# A minibinder interface on the glutamine amidotransferase domain of GMP synthase

The surface covered by this binder consists mostly of loops, together with a few strand residues and a helical edge carrying charged side chains. It belongs to the type-1 glutamine amidotransferase domain of GMP synthase (glutamine-hydrolyzing) from Aspergillus fumigatus. The binder, an 84-residue miniprotein, meets it with its first two helices and the loop between them. All structures and outcomes here are computed rather than measured, and real binding may differ.

Target sequence: TILTLDFGSQYTHLITRRLREIGVYSEMLPCTQKLADLPFKPKGIILSGGPYSVYEDGAPHADPAVFELGVPVLGICYGLQEIAYRLGKDNVVAGTAREYGHADLNAQRLDNQGHVDKLFAGLEEHVKVWMSHGDKLVKLPEGFHTIATTANSEYAGIAHETKPVYGIQFHPEVTHTPDGAKLLRNFAVDICGANPN

Starting binder sequence: MTLEEVEEIKENFKENMSYVMNDTTSSREDNRDILGMILEYVEQGLMREIRKTDDPEVKQALKEVKEFVEETRREIERIYKALQ

A model of the two together, with the target as the first chain:
């Protein structure tokens, strides 16, 4: 079971829909869900996109236990920014280049042998993704490294150096990210160990 | 924020809506949901920019783009309500 925490988008259900299409069961719960109160043990957690800016008063924030549970975490759009903001308030700023629509993503090669991060296993170096953000990361959060870039987002994909915590600025749940299902499978099945049933 | 930047928001919105409306490779249901997502995110971004700006000329321009986005939402809802 993958837990999707909903940060307030009317379209968070697209994440659940994509997971079901690859045979992975997921539960969608509000971002205010306390992990101590869960009636199940998730194999991984997805932090959804949302319409808020993480730095505004009243913005939704995840239970810190999300990062202490010991399961993989993937932050999408707002969820990426939530991960980054938690580690440093100056990591996220209001963007002056508003990135909406398709972009060319560079899935970075991590060594001189051409290895990519597990999240991008099986994807080509240059892939099309769908972006929808006005805010963006301007600094790499402590303990993270870059795994993907676009022309307007230097930190379009990040991964923690030692923990299975990932963030992406683009939307894998939409069909205009053609390789999105592959990425979601890499996370849910290969990284989290959720069995398609 | 400048008036030129407000116009860029409007033009980018129009371009992305047109791109999805003309896409025949995705199902109609997926396209409807993607259009809805664009509408939601752009509307929320415009509301935030309206709250932030003190320049009344820029604020008014942002409100006009927001009205255009709301009109587009109603048109999309009409189109997709009629589909079977």
């Amino acid at each position: 079971t993958i837990l999707t925490l909903d940060f307030g988008s009317q379209y968070t259900h697209l994440i659940t829909r994509r997971l079901r299409e690859i045979g992975v069961y997921s539960e969608m719960l509000p971002c205010t869900q306390k992990l101590a109160d869960l009636p199940f043990k998730p194999k991984g957690i997805i932090l959804s996109g949302g319409p808020y800016s993480v730095y505004e008063d009243g913005a939704p924030h995840a239970d810190p236990a999300v990062f202490e549970l010991g399961v993989p975490v993937l932050g999408i759009c707002y969820g990426l920014q939530e991960i980054a903001y938690r580690l440093g308030k100056d990591n996220v700023v209001a963007g002056t280049a508003r990135e909406y629509g398709h972009a060319d993503l560079n899935a970075q090669r991590l060594d001189n042998q051409g290895h990519v991060d597990k999240l991008f296993a099986g994807l080509e170096e240059h892939v099309k993704v769908w972006m929808s953000h006005g805010d963006k990361l301007v600094k790499l959060p402590e303990g993270f490294h870059t795994i993907a870039t676009t022309a307007n987002s230097e930190y379009a994909g990040i991964a923690h150096e030692t923990k299975p915590v990932y963030g992406i600025q683009f939307h894998p749940e939409v069909t205009h990210t053609p390789d999105g299902a592959k990425l979601l499978r890499n996370f849910a099945v290969d990284i989290c160990g959720a069995n398609p049933n | 924020m400048t008036l030129e930047e407000v116009e860029e928001i409007k033009e980018n919105f129009k371009e992305n809506m047109s791109y999805v409306m003309n896409d025949t490779t995705s199902s109609r249901e997926d396209n409807r949901d993607i259009l809805g997502m664009i509408l939601e995110y752009v509307e929320q971004g415009l509301m935030r920019e309206i709250r932030k700006t003190d320049d009344p000329e820029v604020k008014q321009a942002l409100k006009e783009v927001k009205e255009f986005v709301e009109e587009t939402r109603r048109e999309i809802e009409r189109i997709y309500k009629a589909l079977q």

Each trial introduces one or two mutations into the parent sequence, meaning the best design so far, and is judged against it.

## The helical edge and neighbouring residues

Trial 1 changes aspartate 33 to leucine and arginine 51 to asparagine, and predicted binding is weaker. Both positions lie in the binder's second helix. In the parent, Asp33 rests against target Leu14 and forms a salt bridge with target Arg17, while Arg51 pairs with target Glu56. The mutant cannot be placed reliably on the target, so its contacts are unknown. Removing complementary charges is a plausible cause, but the trial does not separate the two mutations. Neither is kept.

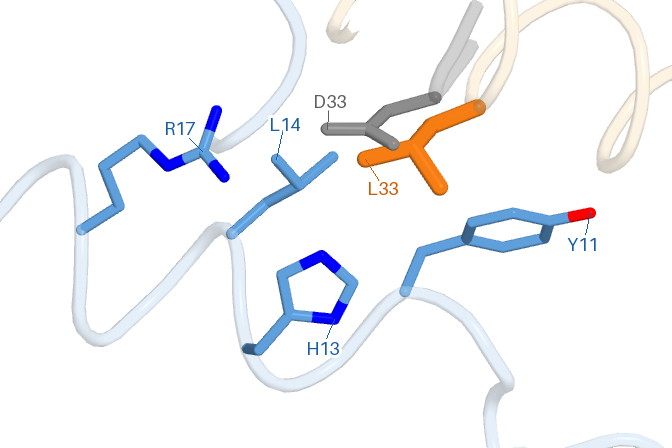
Aspartate 33 to leucine, with the old side chain in gray, the new one in orange and target Tyr11, His13, Leu14 and Arg17 in blue. Each close-up shows one of several predicted models, with close polar atoms joined by dashes; some don't hold up in repeat predictions, and the text doesn't count them.

Trial 2 changes serine 26 to asparagine and isoleucine 34 to histidine, and the design is predicted to bind far more tightly. In the binder's loop, Asn26 keeps the hydrogen bond that serine makes to target Thr175 and adds close contact with that residue. In the second helix, Ile34 lies against target Val174 and His176. His34 preserves this contact, extends it to target Trp130, and hydrogen bonds to both Trp130 and His176. A flat, polar ring plausibly suits these aromatic neighbours, although this trial alone cannot assign the gain. Both mutations enter the parent sequence.

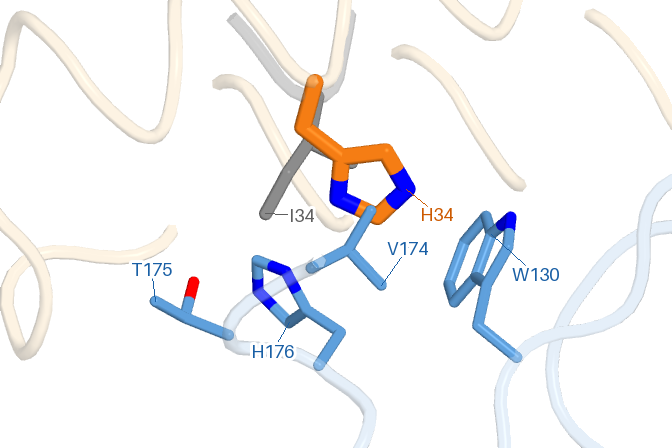
Isoleucine 34 to histidine, with target Trp130, Val174, Thr175 and His176.

In trial 3, mutating glycine 36 to tyrosine makes predicted binding weaker. Gly36, in the binder's second helix, only grazes target Tyr11, whereas the new ring lies against it. Meanwhile binder Glu40 loses its own contact with Tyr11 and settles against target Gln10. The added bulk may therefore displace an existing interaction as it creates another. Glycine stays.

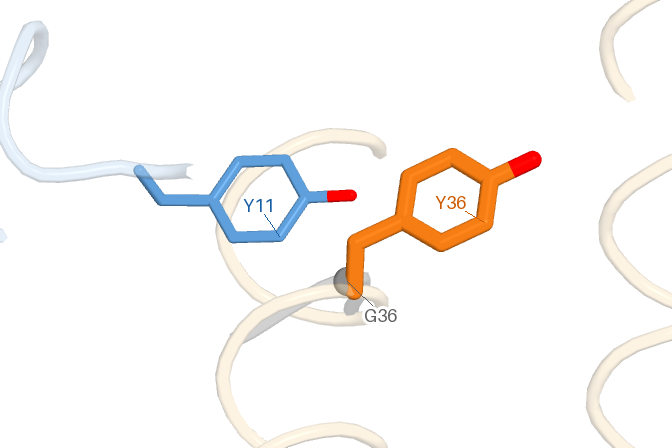
Glycine 36 to tyrosine, beside target Tyr11.

## The loop around target Pro51

Trial 4 changes glutamine 44 to tyrosine, and predicted binding is slightly stronger. Gln44, further along the binder's second helix, touches target Pro51, and Tyr44 covers both Pro51 and the adjacent Tyr52. Aromatic rings often sit favourably against proline and other aromatics, so the broader contact may explain the small gain. Tyr44 joins the parent sequence.

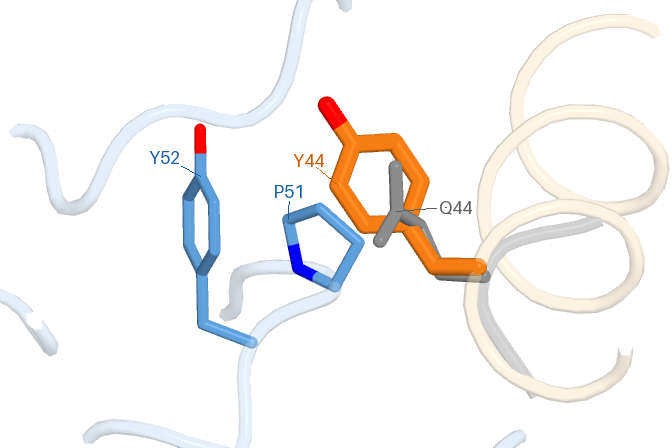
Glutamine 44 to tyrosine, with target Pro51 and Tyr52.

Trial 5 combines asparagine 26 to serine with tyrosine 41 to glutamate, leaving predicted binding about the same. Binder Ser26 keeps the hydrogen bond to target Thr175 but fits against it less closely. In the second helix, Tyr41 hydrogen bonds to the backbone of target Gly50 and nestles among target Gly50, Pro51, Ser132 and His171. Glu41 replaces all this with hydrogen bonds to Ser132 and His171. The first helix also adjusts, losing its bonds to the backbone of target Tyr100 while binder Glu8 gains a salt bridge to target Arg98. Gains and losses may offset one another, and neither mutation is retained.

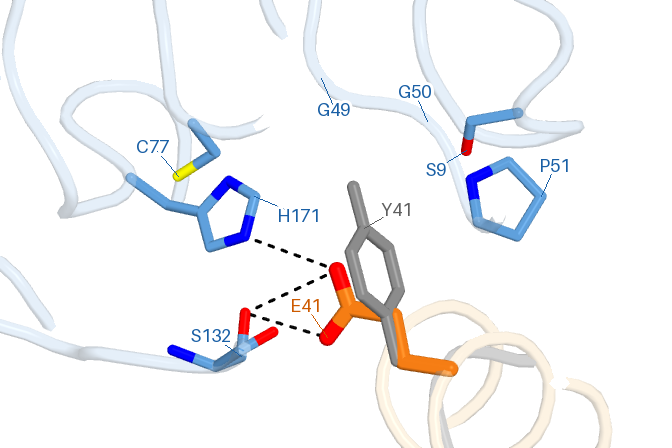
Tyrosine 41 to glutamate, among target residues including Gly50, Pro51, Ser132 and His171.

In trial 6, changing arginine 48 to lysine has no appreciable effect on predicted binding. Arg48, late in the binder's second helix, hydrogen bonds to target Ser53 and the Pro51 backbone and lies against target Glu56. Lys48 keeps the Ser53 bond, adds one to target Tyr55 and forms a salt bridge with target Asp135, while binder Arg51 loses its bridge to Glu56. The two positive side chains appear to find comparable sets of partners. The parent keeps arginine.

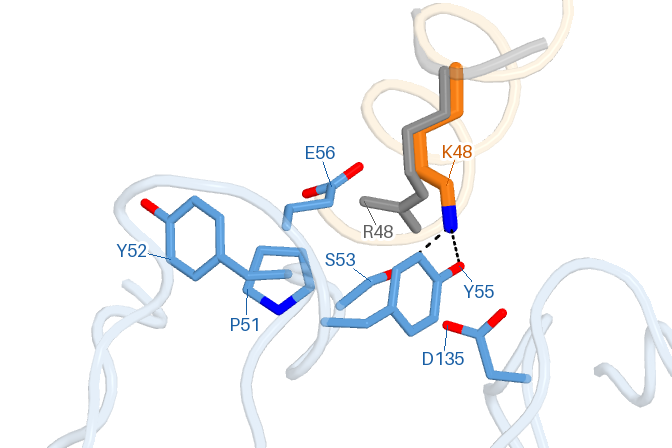
Arginine 48 to lysine, with target Pro51, Ser53, Tyr55, Glu56 and Asp135.

## The Trp130 patch and the interface margins

Trial 7 mutates histidine 34 to methionine, and predicted binding is essentially unchanged. Binder Met34 lacks histidine's hydrogen bonds but still fits against target Trp130, Val174 and His176. Among other adjustments, binder Asn31 gains a hydrogen bond to His176. This suggests that filling the space beside Trp130 can serve without hydrogen bonds from position 34 itself. Histidine remains in the parent sequence.

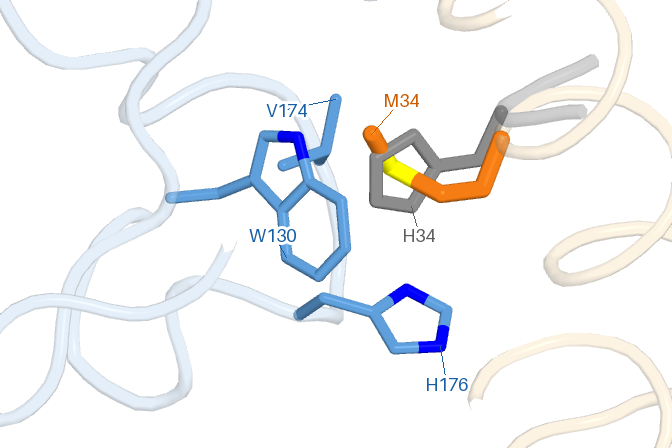
Histidine 34 to methionine, with target Trp130, Val174 and His176.

Trial 8 changes glutamate 4 to lysine and arginine 32 to lysine, and the design is predicted to bind about as tightly as its parent. Position 4, in the binder's first helix, has no persistent target contact with either side chain. In the second helix, Arg32 sits near the like charge of target Arg17, whereas Lys32 makes no lasting contact. Any relief of repulsion may be balanced elsewhere, since binder Asn26 loses its hydrogen bond to target Thr175 and binder Arg51 its bridge to target Glu56. Neither mutation is carried forward.

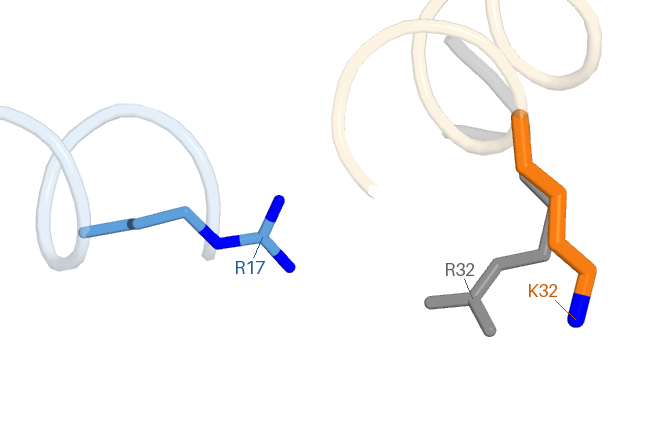
Arginine 32 to lysine, near target Arg17.

Changing tyrosine 44 to methionine in trial 9 leaves predicted binding much as it is. Binder Met44 spans target Pro51 and Tyr52 just as the ring does, although the salt bridges from binder Glu49 to target Arg98 and from binder Arg51 to target Glu56 disappear. Together with trial 4, this suggests that covering both Pro51 and Tyr52 matters more than aromaticity. Tyrosine is retained.

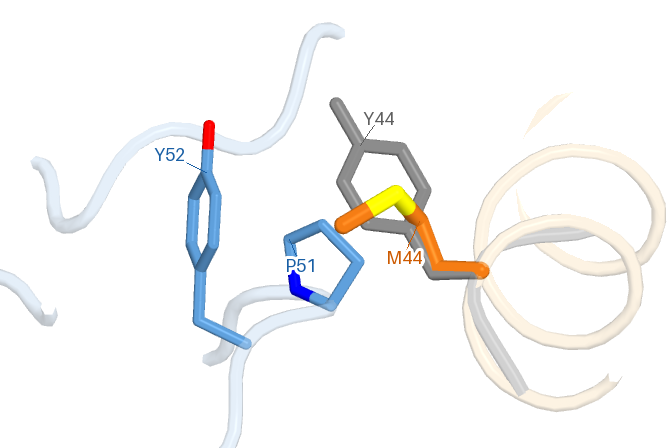
Tyrosine 44 to methionine, with target Pro51 and Tyr52.

Trial 10 changes histidine 34 to asparagine, and the design is predicted to bind slightly more weakly. Like histidine, binder Asn34 hydrogen bonds to target Trp130 and His176 and touches both, along with target Val174, so its partners alone do not explain the decline. The smaller amide may fill the site less completely. Elsewhere, the changes include loss of the bond from binder Asn12 to the backbone of target Tyr100, though trial 7 tolerates that loss. The parent is unchanged.

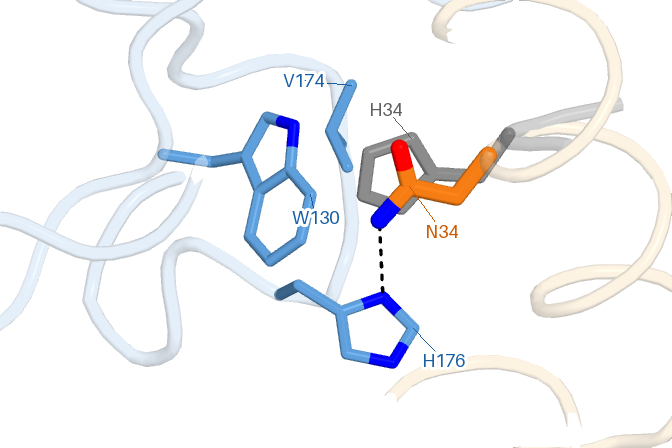
Histidine 34 to asparagine, with target Trp130, Val174 and His176.

## The loops bearing target Thr175 and Tyr100

In trial 11, asparagine 26 to serine is made alone, and predicted binding is slightly stronger. Both residues hydrogen bond from the binder's loop to target Thr175, but serine gives up asparagine's additional close contact. Binder Glu49 also loses its salt bridge to target Arg98. These contacts do not account for the gain. Ser26 returns to the parent sequence, and the result points to His34 as the source of the improvement in trial 2.

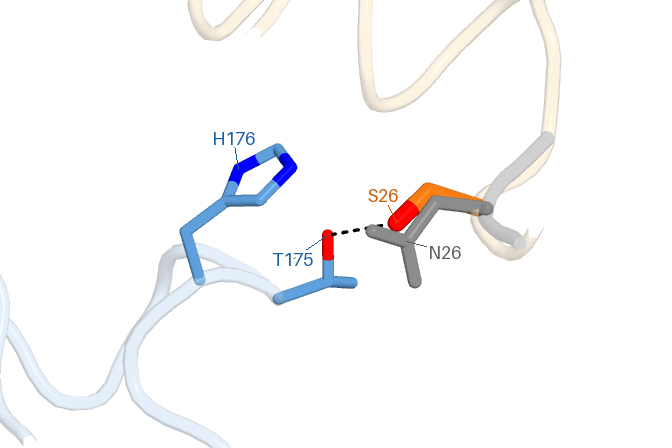
Asparagine 26 to serine, with target Thr175 and His176.

Trial 12 mutates valine 42 to tyrosine, with little change in predicted binding. Either side chain leans from the binder's second helix onto target Tyr100, and no other contact changes. The larger ring finds no new partner, so valine seems sufficient and is kept.

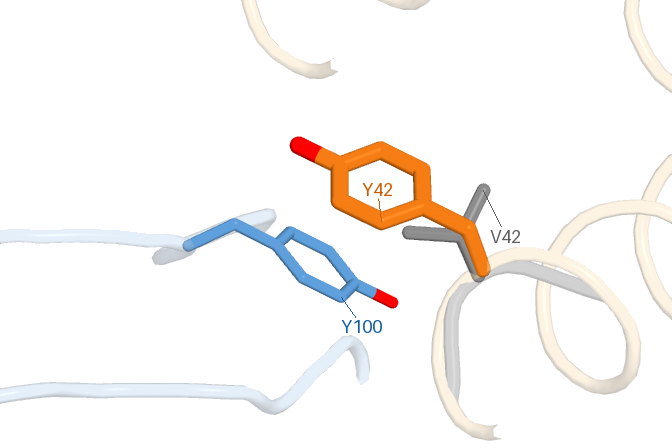
Valine 42 to tyrosine, beside target Tyr100.

## The surface between target Leu14 and His102

Trial 13 introduces histidine 34 to asparagine into the parent that now carries Ser26, and predicted binding is weaker. Binder Asn34 touches target Val174 and His176 and hydrogen bonds to target Thr175 and His176, but loses all of histidine's contact with target Trp130. Binder Tyr19 also loses its hydrogen bond to target His102. Separation from Trp130 may be why the penalty is clearer than in trial 10. Histidine stays.

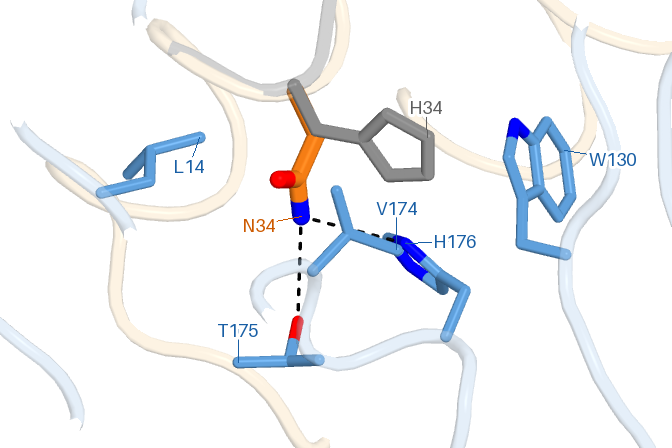
Histidine 34 to asparagine, with target Leu14, Trp130, Val174, Thr175 and His176.

With aspartate 33 mutated to tryptophan in trial 14, the design is predicted to bind far more weakly. Binder Asp33 sits against target Tyr11 and Leu14, hydrogen bonds to target His13 and forms a salt bridge with target Arg17. Trp33 merely rests on His13 and Leu14. Binder Asp30 also loses its bridge to Arg17, and contacts along the first helix shift. A small acidic residue appears to suit this edge much better than a bulky neutral one, which is also consistent with trial 1. The mutation is discarded.

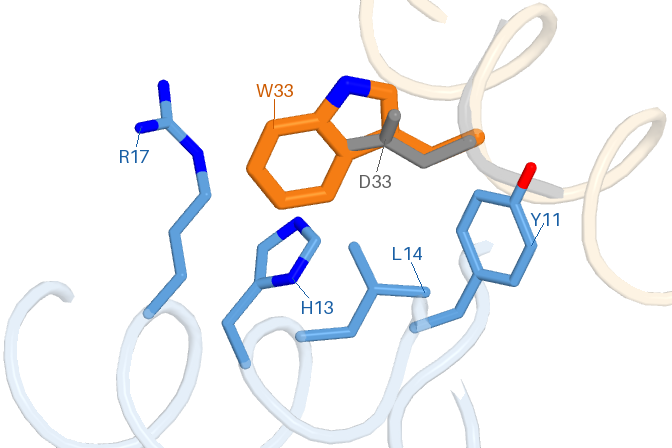
Aspartate 33 to tryptophan, with target Tyr11, His13, Leu14 and Arg17.

Trial 15 changes tyrosine 19 to asparagine, and predicted binding stays about level. Tyr19, in the binder's first helix, hydrogen bonds to target His102 and lies across target His102, Trp130 and His176. Asn19 only brushes the two histidines, and binder His34 loses its hydrogen bond to His176. The contacts do not explain why these losses cost so little. The parent keeps tyrosine.

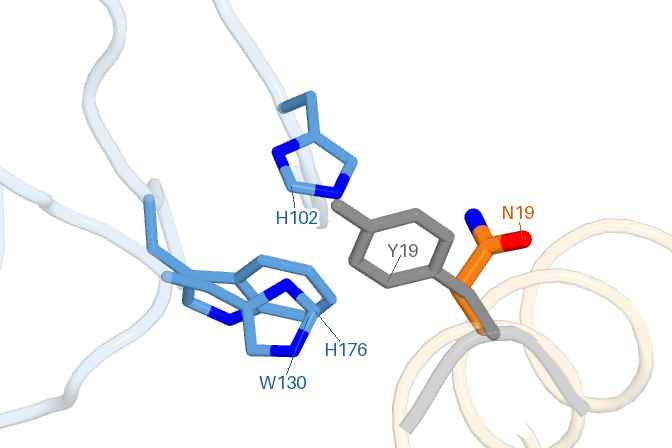
Tyrosine 19 to asparagine, with target His102, Trp130 and His176.

Trial 16 changes histidine 34 to isoleucine, and predicted binding is weaker. Binder Ile34 still meets target Val174 and His176, but it makes no hydrogen bonds and misses target Trp130. Binder Asn12 and Asn16 also lose their bonds to the backbone of target Tyr100. Because methionine is tolerated here, the likelier problem is isoleucine's shorter, branched shape rather than its nonpolar character. Histidine is retained.

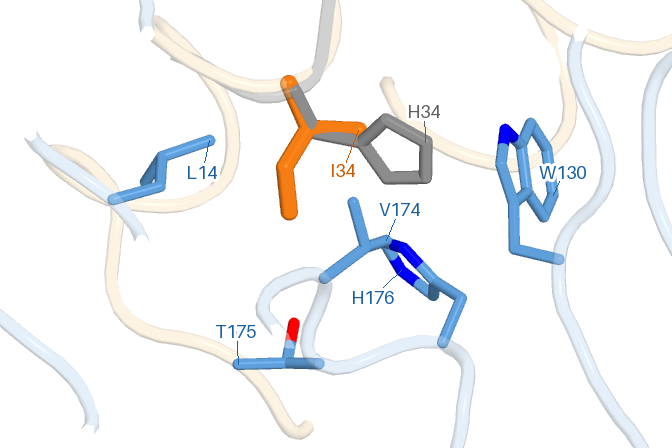
Histidine 34 to isoleucine, with target Leu14, Trp130, Val174, Thr175 and His176.

## The interface as a whole

The best design comes from trial 11 and is predicted to bind far more tightly than the starting sequence, with a confidently modelled interface. It differs from the start by isoleucine 34 to histidine and glutamine 44 to tyrosine.

Final binder sequence: MTLEEVEEIKENFKENMSYVMNDTTSSREDNRDHLGMILEYVEYGLMREIRKTDDPEVKQALKEVKEFVEETRREIERIYKALQ

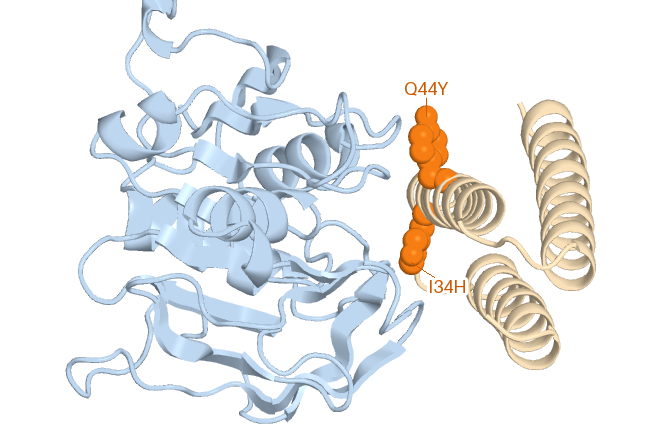
The final complex, with the target in pale blue, the binder in pale orange and the side chains that differ from the start as orange spheres.

The predictions favor a binder anchored by neighbouring positions 33 and 34 in its second helix. At 33 they favor aspartate, facing target His13 and Arg17. At 34 they favor a side chain that fills the space against target Trp130, Val174 and His176, with histidine and methionine performing similarly. Smaller benefits come from serine at binder position 26 and from tyrosine, or comparably methionine, at 44 covering target Pro51 and Tyr52.

Binder positions 19, 42 and 48 tolerate the replacements tried, as do 4, 32 and 41 within paired mutations. Binder Met37 and Ile38 supply nonpolar contacts whose importance is untested. The predictions argue against trading Asp33 for a bulky hydrophobic residue, placing asparagine or isoleucine at 34, and putting a large ring at 36 beside target Tyr11.